# Reading a nanobody interface on a bacterial integrase

A tyrosine on one helix of our target, a bacterial integrase, offers a binder both an aromatic face and a hydrogen-bonding hydroxyl. The binder here is a nanobody, numbered sequentially along its chain. All structures and binding effects below are inferred by computation, not observed in experiments.

Target sequence: MRDKKGLYYYPFPQNKNVRMYVRDKDGAVWFRLWNADDPKLWDEHGWVPHEAVKQAQVLYDGGSFDPAQAYDLQTAKALIDENK

Starting nanobody: EVQLVESGGGLVQPGGSLRLSCAASGRFFGLFSDAWYRQAPGKGRELVAGIFLAFFKAYADSVKGRFTISRDNAKNTLYLQMNSLRPEDTAVYYCAALELETDDDDDKRYDFYDYWGQGTLVTVSS

In silico complex, binder last:
């Protein structure tokens, strides 16, 4: 999917109010969340590289959270490649 | 400067409820981790509940079904609703935030910073 903010997918297909925007920056995938019900999220939080997402779960070390459930690297790479 | 200030602690009977609040200033509650920890006297600090990566909520097994974490971004405030309180929930409760800082000139360089409040005491006793 694409709009004025860029390429995105729905990390939760049952909730179209949440979008995960993706871009390639210097060979790395970057993510940015947008939520129609919380528009300040976009302005207050920037683009996040995939490695930082992985490290946040490791630093927390208290849950069985899988970042790929929302921060889907393969989907992001496919979107970026299809739109080059 | 980032400042986290907890409130809402107090004395409550077993089975009671409290709502803790953590007001943030200087920064907004973050993309990576906004969480409540607790420390009982003579024990280590443990995670109670957290919101990770803006969406994912996790709870310690001992509080699942009884505690609910939430965030009000308009008020820049993190909440912990504590229901069905037990004597073993007695502790100082701390609000914490983990932030990511990236170097715009070097995409491989980033640092995590943690911020902690001073704590609010919760006592559950008959």
């Amino acid at each position: 999917m694409r709009d004025k903010k860029g390429l995105y997918y729905y990390p939760f297909p049952q909730n179209k109010n949440v979008r995960m925007y993706v871009r390639d920056k210097d060979g790395a995938v970057w993510f940015r969340l947008w939520n129609a019900d919380d528009p300040k999220l976009w302005d207050e939080h920037g683009w996040v590289p995939h490695e930082a997402v992985k490290q946040a779960q490791v630093l927390y070390d208290g849950g069985s959270f899988d970042p790929a459930q929302a921060y889907d690297l393969q989907t992001a790479k496919a979107l970026i490649d299809e739109n080059k | 400067e980032v400042q986290l200030v907890e409130s809402g602690g107090g004395l409550v009977q077993p089975g009671g409820s409290l709502r803790l609040s953590c007001a943030a200033s200087g920064r907004f509650f973050g993309l990576f981790s906004d969480a409540w920890y607790r420390q009982a006297p003579g024990k280590g600090r443990e995670l109670v509940a957290g919101i990770f990566l803006a969406f994912f909520k996790a709870y310690a097994d001992s509080v699942k079904g009884r505690f609910t974490i939430s965030r009000d971004n308009a008020k820049n405030t993190l909440y912990l609703q504590m229901n069905s309180l037990r004597p073993e929930d007695t502790a100082v409760y701390y609000c914490a935030a983990l932030e990511l800082e990236t170097d715009d000139d070097d995409d491989k360089r980033y640092d995590f910073y943690d911020y902690w409040g001073q704590g609010t005491l919760v006592t559950v006793s008959s």

That tyrosine is the target's Tyr60. Each step mutates the template, meaning the best design so far.

## The CDR loops along the target's helices

Step 1 is L31I, at a CDR1 leucine resting on target His45. The variant scores level with the template and is not kept. Isoleucine also reaches His45, suggesting that this contact is indifferent to where the side chain branches.

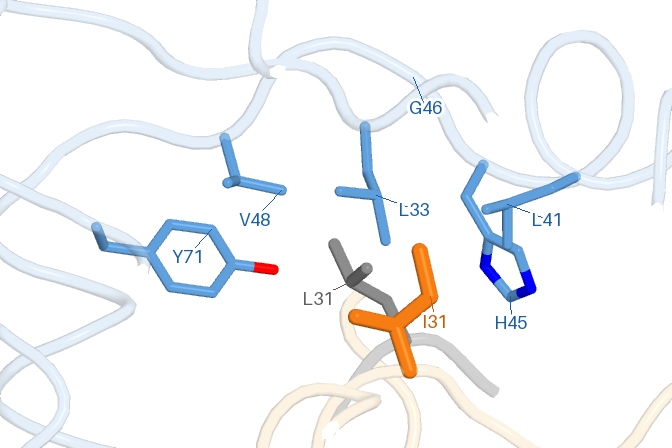
L31I near target His45 and Val48, with the old side chain gray, the new one orange and target residues blue. In every panel, a dashed line is a polar contact in that particular model; only those that persist from model to model count as bonds in the text.

Step 2, D107I+Y110H, alters CDR3. Asp107 touches target Trp30 and forms a salt bridge with Lys25, close to the like-charged Asp26, while Tyr110 lies on target Glu51 and Ala52. The pair is predicted to bind more weakly and is dropped. No reliable binding geometry emerges. Losing the salt bridge or shrinking the ring could each be responsible.

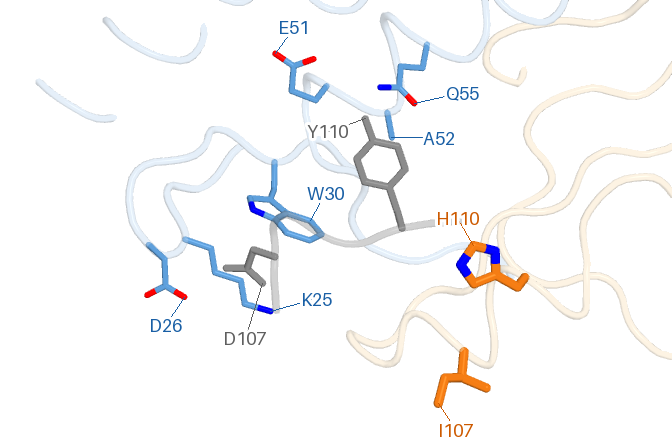
D107I+Y110H laid onto the earlier pose, with target Lys25, Trp30, Glu51 and Ala52.

Step 3, L31D+F52I, changes the leucine on target His45 and a CDR2 phenylalanine on target Tyr60. The pair is predicted to be tolerated without gain, so the template stays. In a shifted pose, Asp31 only grazes His45, while Ile52 still meets Tyr60. New CDR2 contacts may offset those lost with target Glu44 and Asp38.

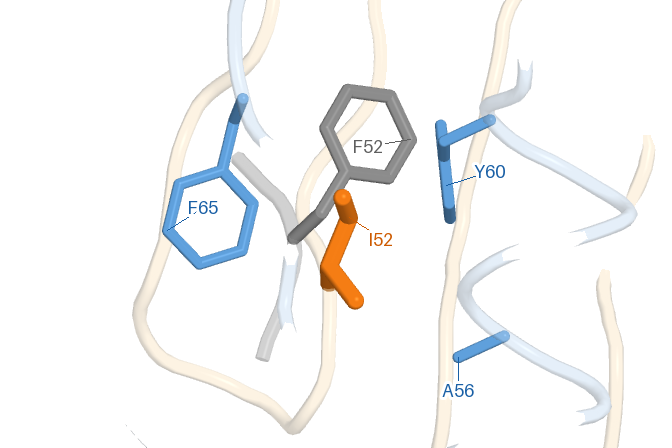
F52I beside target Ala56, Tyr60 and Phe65.

Step 4 is F32G, at a CDR1 ring lying against target Val48, Ala52 and Ala56. It scores below the template and is set aside. The variant cannot be placed confidently on the target. Glycine removes nonpolar bulk and loosens the backbone, and either effect may matter.

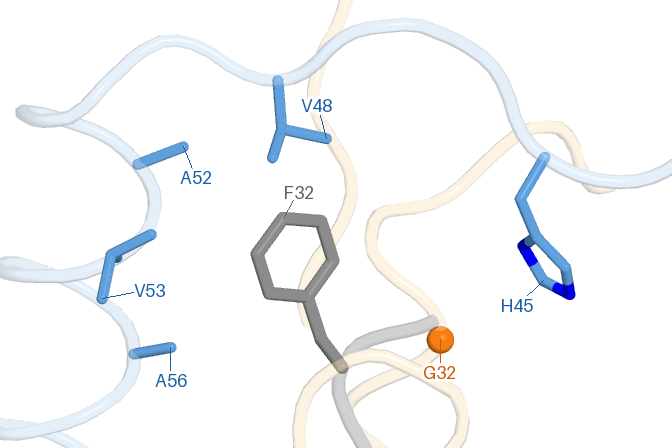
F32G among target Val48, Ala52 and Ala56.

## CDR2 and CDR3 across the site

Step 5, F56W, replaces a CDR2 ring that contacts target Phe12, Phe65 and Ala70. Predicted binding is essentially unchanged, and the template stands. Of those partners, tryptophan retains only Phe65, so its extra area apparently adds nothing useful.

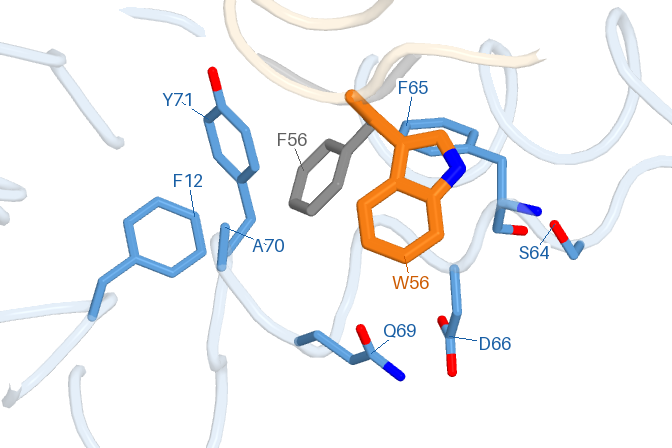
F56W with target Phe12, Phe65 and Ala70.

Step 6 is A54R+Y110F. Ala54 hardly reaches target Leu33, and Tyr110 covers target Glu51 and Ala52. The pair is predicted to stabilize the complex and becomes the template. The pose shifts: Arg54 leans on target Leu41 and forms a salt bridge with Glu44, while Phe110 adds target Pro49 to the earlier contacts. Charge pairing and nonpolar packing are both plausible contributors, but this step cannot separate them.

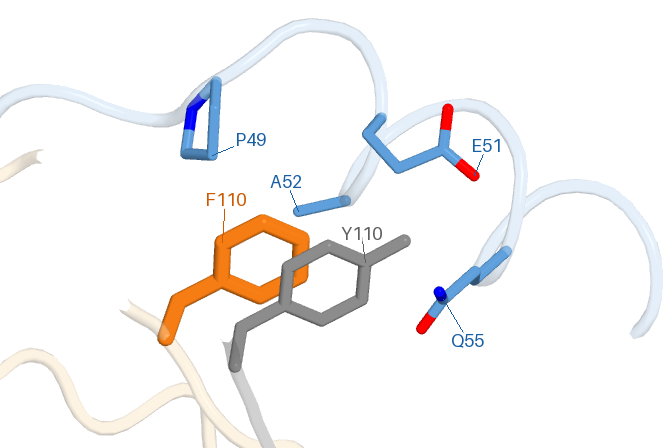
Y110F against target Pro49, Glu51 and Ala52.

## The Trp30 strand and the Tyr60 helix

Step 7, D104E, lengthens a CDR3 aspartate that has no consistent target partner. It scores above the template and is carried forward. Glu104 only brushes target Arg23, Lys25 and Trp30, but binder Asp105 gains a salt bridge with Lys25. The benefit may therefore be indirect, arising from how this acidic loop settles beside basic residues.

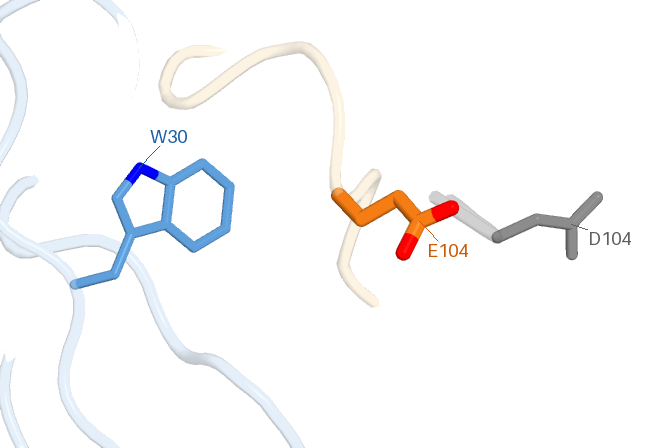
D104E near target Trp30, with the old binder laid onto the new pose.

Step 8 combines F32I+L53M+D107P. In this template, Phe32 meets target Ala56 and Tyr60; Leu53 meets target Leu33, Phe65 and Tyr71; and Asp107 meets target Ala28, Trp30 and Pro49. The variant is predicted to bind more tightly, and all three mutations are kept.

Ile32 makes no lasting contact, Met53 rests on Tyr71, and Pro107 lies against target Asp26, Ala28 and Trp30. Proline may stiffen the loop, though no mutation can be credited alone. A ring at position 32 is evidently dispensable here, so step 4 may reflect glycine's flexibility or the needs of the earlier pose.

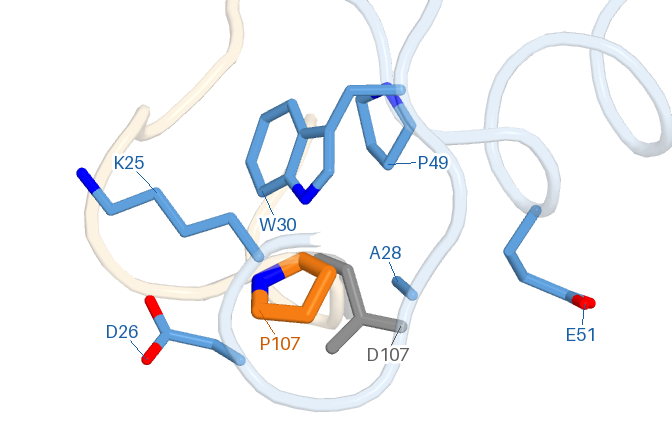
D107P beside target Asp26, Ala28 and Trp30.

Step 9 is S33A+E104D. Ser33 touches and hydrogen-bonds to target Tyr60, while Glu104 skims the target around Lys25 and Trp30. The pair is predicted to be severely damaging and is discarded. Ala33 still touches Tyr60 but lacks the hydrogen bond, and binder Asp105 loses its salt bridge with Lys25. Reversing step 7 probably explains part of the drop, and the missing hydroxyl may add to it.

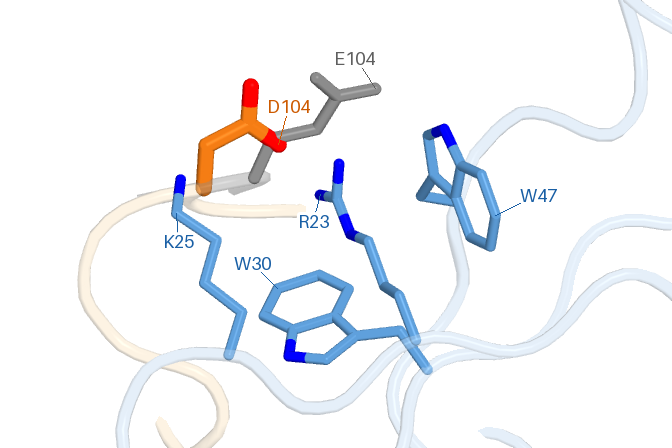
E104D near target Arg23, Lys25, Trp30 and Trp47.

## The Phe12 patch and the surface under CDR3

Step 10, F55V+F112L, exchanges two rings for aliphatic side chains. Phe55 sits on target Phe12, Val18 and Leu33, and Phe112 on target Ala52, Gln55, Ala56 and Leu59. Predicted binding weakens, so both rings stay. Val55 no longer reaches Val18, and Leu112 has no steady hold on the helix. Reduced nonpolar coverage at either site is a likely cause.

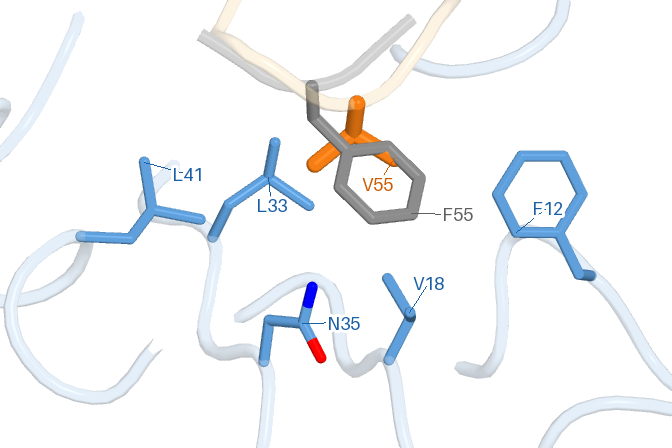
F55V among target Phe12, Val18 and Leu33.

In step 11, D103F replaces a CDR3 aspartate in marginal contact with target Trp30. It scores far below the template, which is retained. There is no dependable pose, and so faint an original contact does not explain the loss. Perhaps the aspartate supports the loop's shape or its exposure to water.

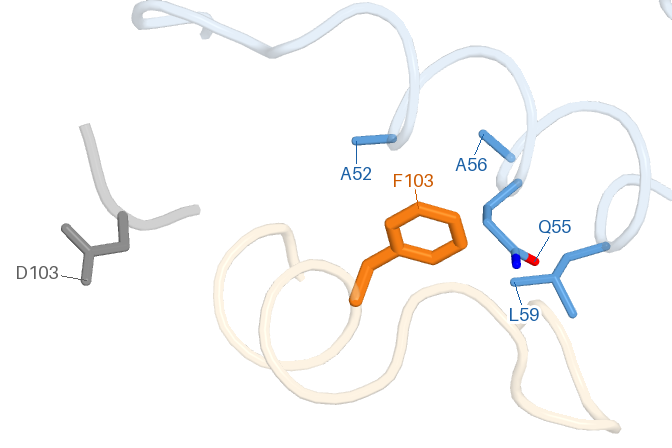
D103F laid onto the earlier pose, with target Ala52, Gln55, Ala56 and Leu59.

Step 12 is L100D, at a leucine resting on target Val48 and Ala52. It is predicted to destabilize the complex greatly and is not adopted. No convincing bound arrangement is found. A carboxylate would probably have to shed water against these nonpolar side chains, with no polar partner in return.

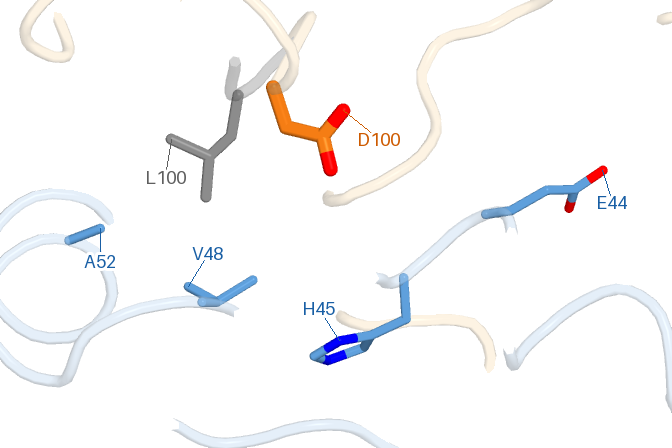
L100D laid onto the earlier pose, near target Val48 and Ala52.

Step 13 is T102V+P107V+F110I. Thr102 hydrogen-bonds to the backbone of target Trp47 and touches Val48 and Pro49. Pro107 meets target Asp26, Ala28 and Trp30, and Phe110 covers target Glu51, Ala52 and Gln55. The combination scores below the template and is dropped. Val102 cannot make the hydroxyl's bond, Val107 loses Ala28, and Ile110 trades Gln55 for Pro49. The binder's Asp105 salt bridge also disappears. Any of these changes could contribute.

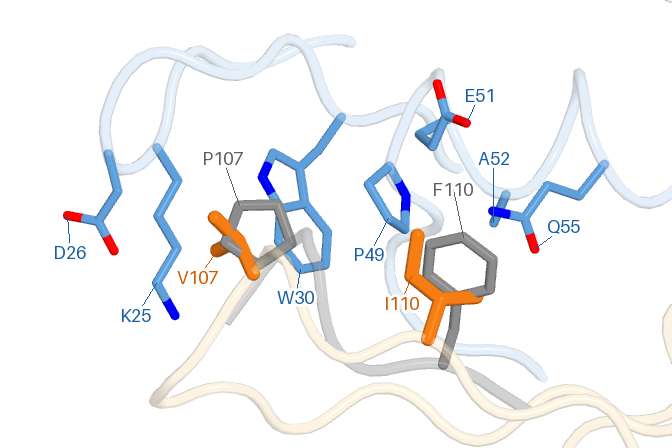
P107V+F110I with target Asp26, Trp30, Pro49, Glu51 and Ala52.

Step 14, F110N, changes only the ring over target Glu51, Ala52 and Gln55. The variant is predicted to bind far more weakly, so Phe110 remains. Its placement on the target is uncertain, but a small polar amide probably cannot cover this helix as a broad ring does. That reading also fits the histidine and isoleucine variants, although both carried other mutations.

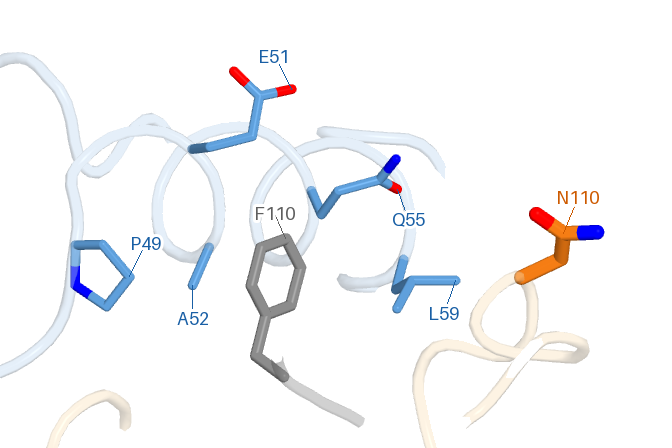
F110N laid onto the earlier pose, with target Glu51, Ala52 and Gln55.

## The edges of the interface

Step 15 is A58D, at a CDR2 alanine with no persistent target contact. The mutation is predicted to be advantageous and enters the template. Asp58 lies against target Gly63, Ser64 and Phe65, hydrogen-bonding to Ser64 and to the backbone of both Ser64 and Phe65. Unlike the aspartate in step 12, this one has hydrogen-bond donors within reach, which likely accounts for the gain.

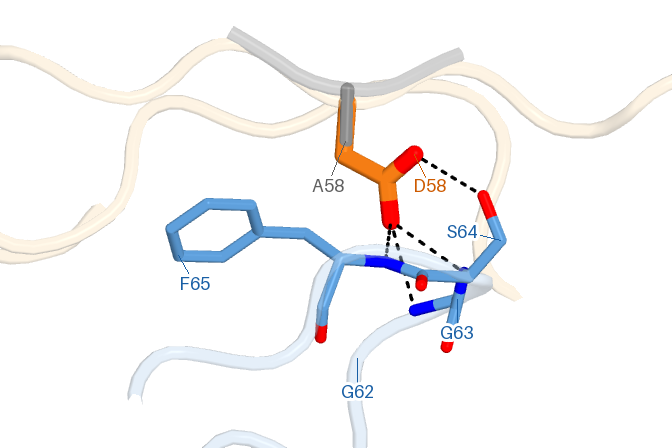
A58D beside target Gly62, Gly63, Ser64 and Phe65.

Step 16 is R54N+D106K+P107A. Arg54 pairs with target Glu44, Asp106 lightly touches target Trp30, and Pro107 rests on target Asp26, Ala28 and Trp30. The variant scores far below the template and is set aside. Asn54 loses the salt bridge and merely grazes target Leu41, Lys106 scarcely reaches Asp26 and Trp30, and Ala107 keeps only Trp30. The lost charge pair and reduced packing are reasonable suspects, but their shares are unknown.

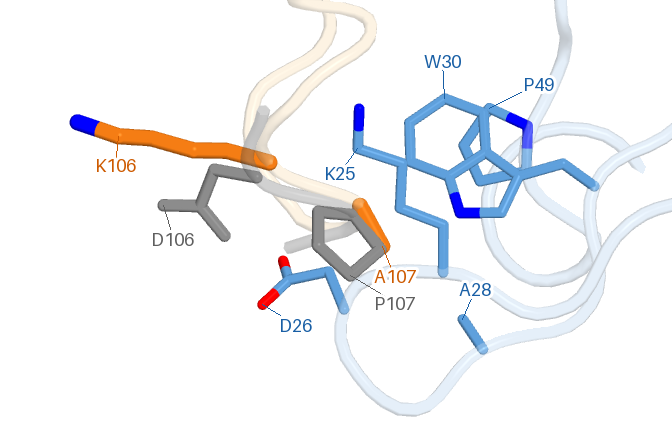
D106K+P107A near target Asp26, Ala28 and Trp30.

## The whole interface

The best design is the template from step 15, carrying F32I+L53M+A54R+A58D+D104E+D107P+Y110F. It scores far above the starting nanobody, and its interface is predicted with confidence.

Final nanobody: EVQLVESGGGLVQPGGSLRLSCAASGRFFGLISDAWYRQAPGKGRELVAGIFMRFFKDYADSVKGRFTISRDNAKNTLYLQMNSLRPEDTAVYYCAALELETDEDDPKRFDFYDYWGQGTLVTVSS

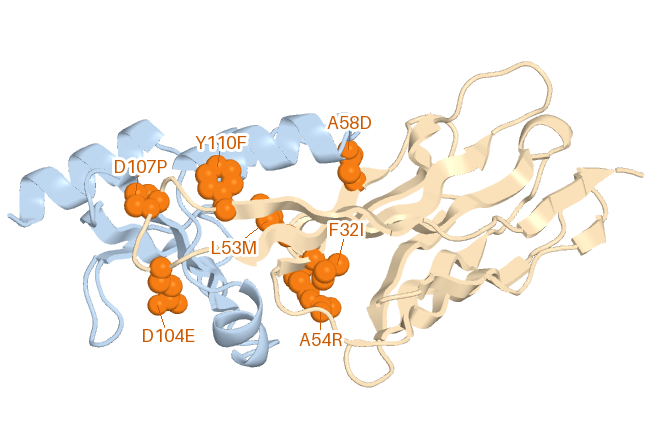
The final complex, with the target pale blue, the binder pale orange and side chains that differ from the start as orange spheres.

The predictions favor a broad nonpolar center. In CDR2, Phe52 covers target Tyr60, while Phe55 and Phe56 meet the patch around target Phe12 and Leu33. In CDR3, Leu100, Phe110 and Phe112 cover the target from Val48 to Leu59. Single mutations support a hydrophobic side chain at binder positions 100 and 110, whereas the case for rings at 55 and 112 rests on a joint change. Positions 31, 52 and 56 allow some variation.

Around that center, the predictions favor polar groups with suitable partners. The clearest are binder Asp58 against the target's Ser64 loop, and Glu104, which accompanies the pairing of Asp105 with target Lys25. Combined mutations also point to Arg54 for target Glu44, Pro107 for target Trp30, and the hydroxyls of Ser33 and Thr102 for target Tyr60 and the Trp47 backbone, respectively. The predictions argue against glycine at binder position 32, aspartate at 100, phenylalanine in place of Asp103, and a small polar side chain at 110.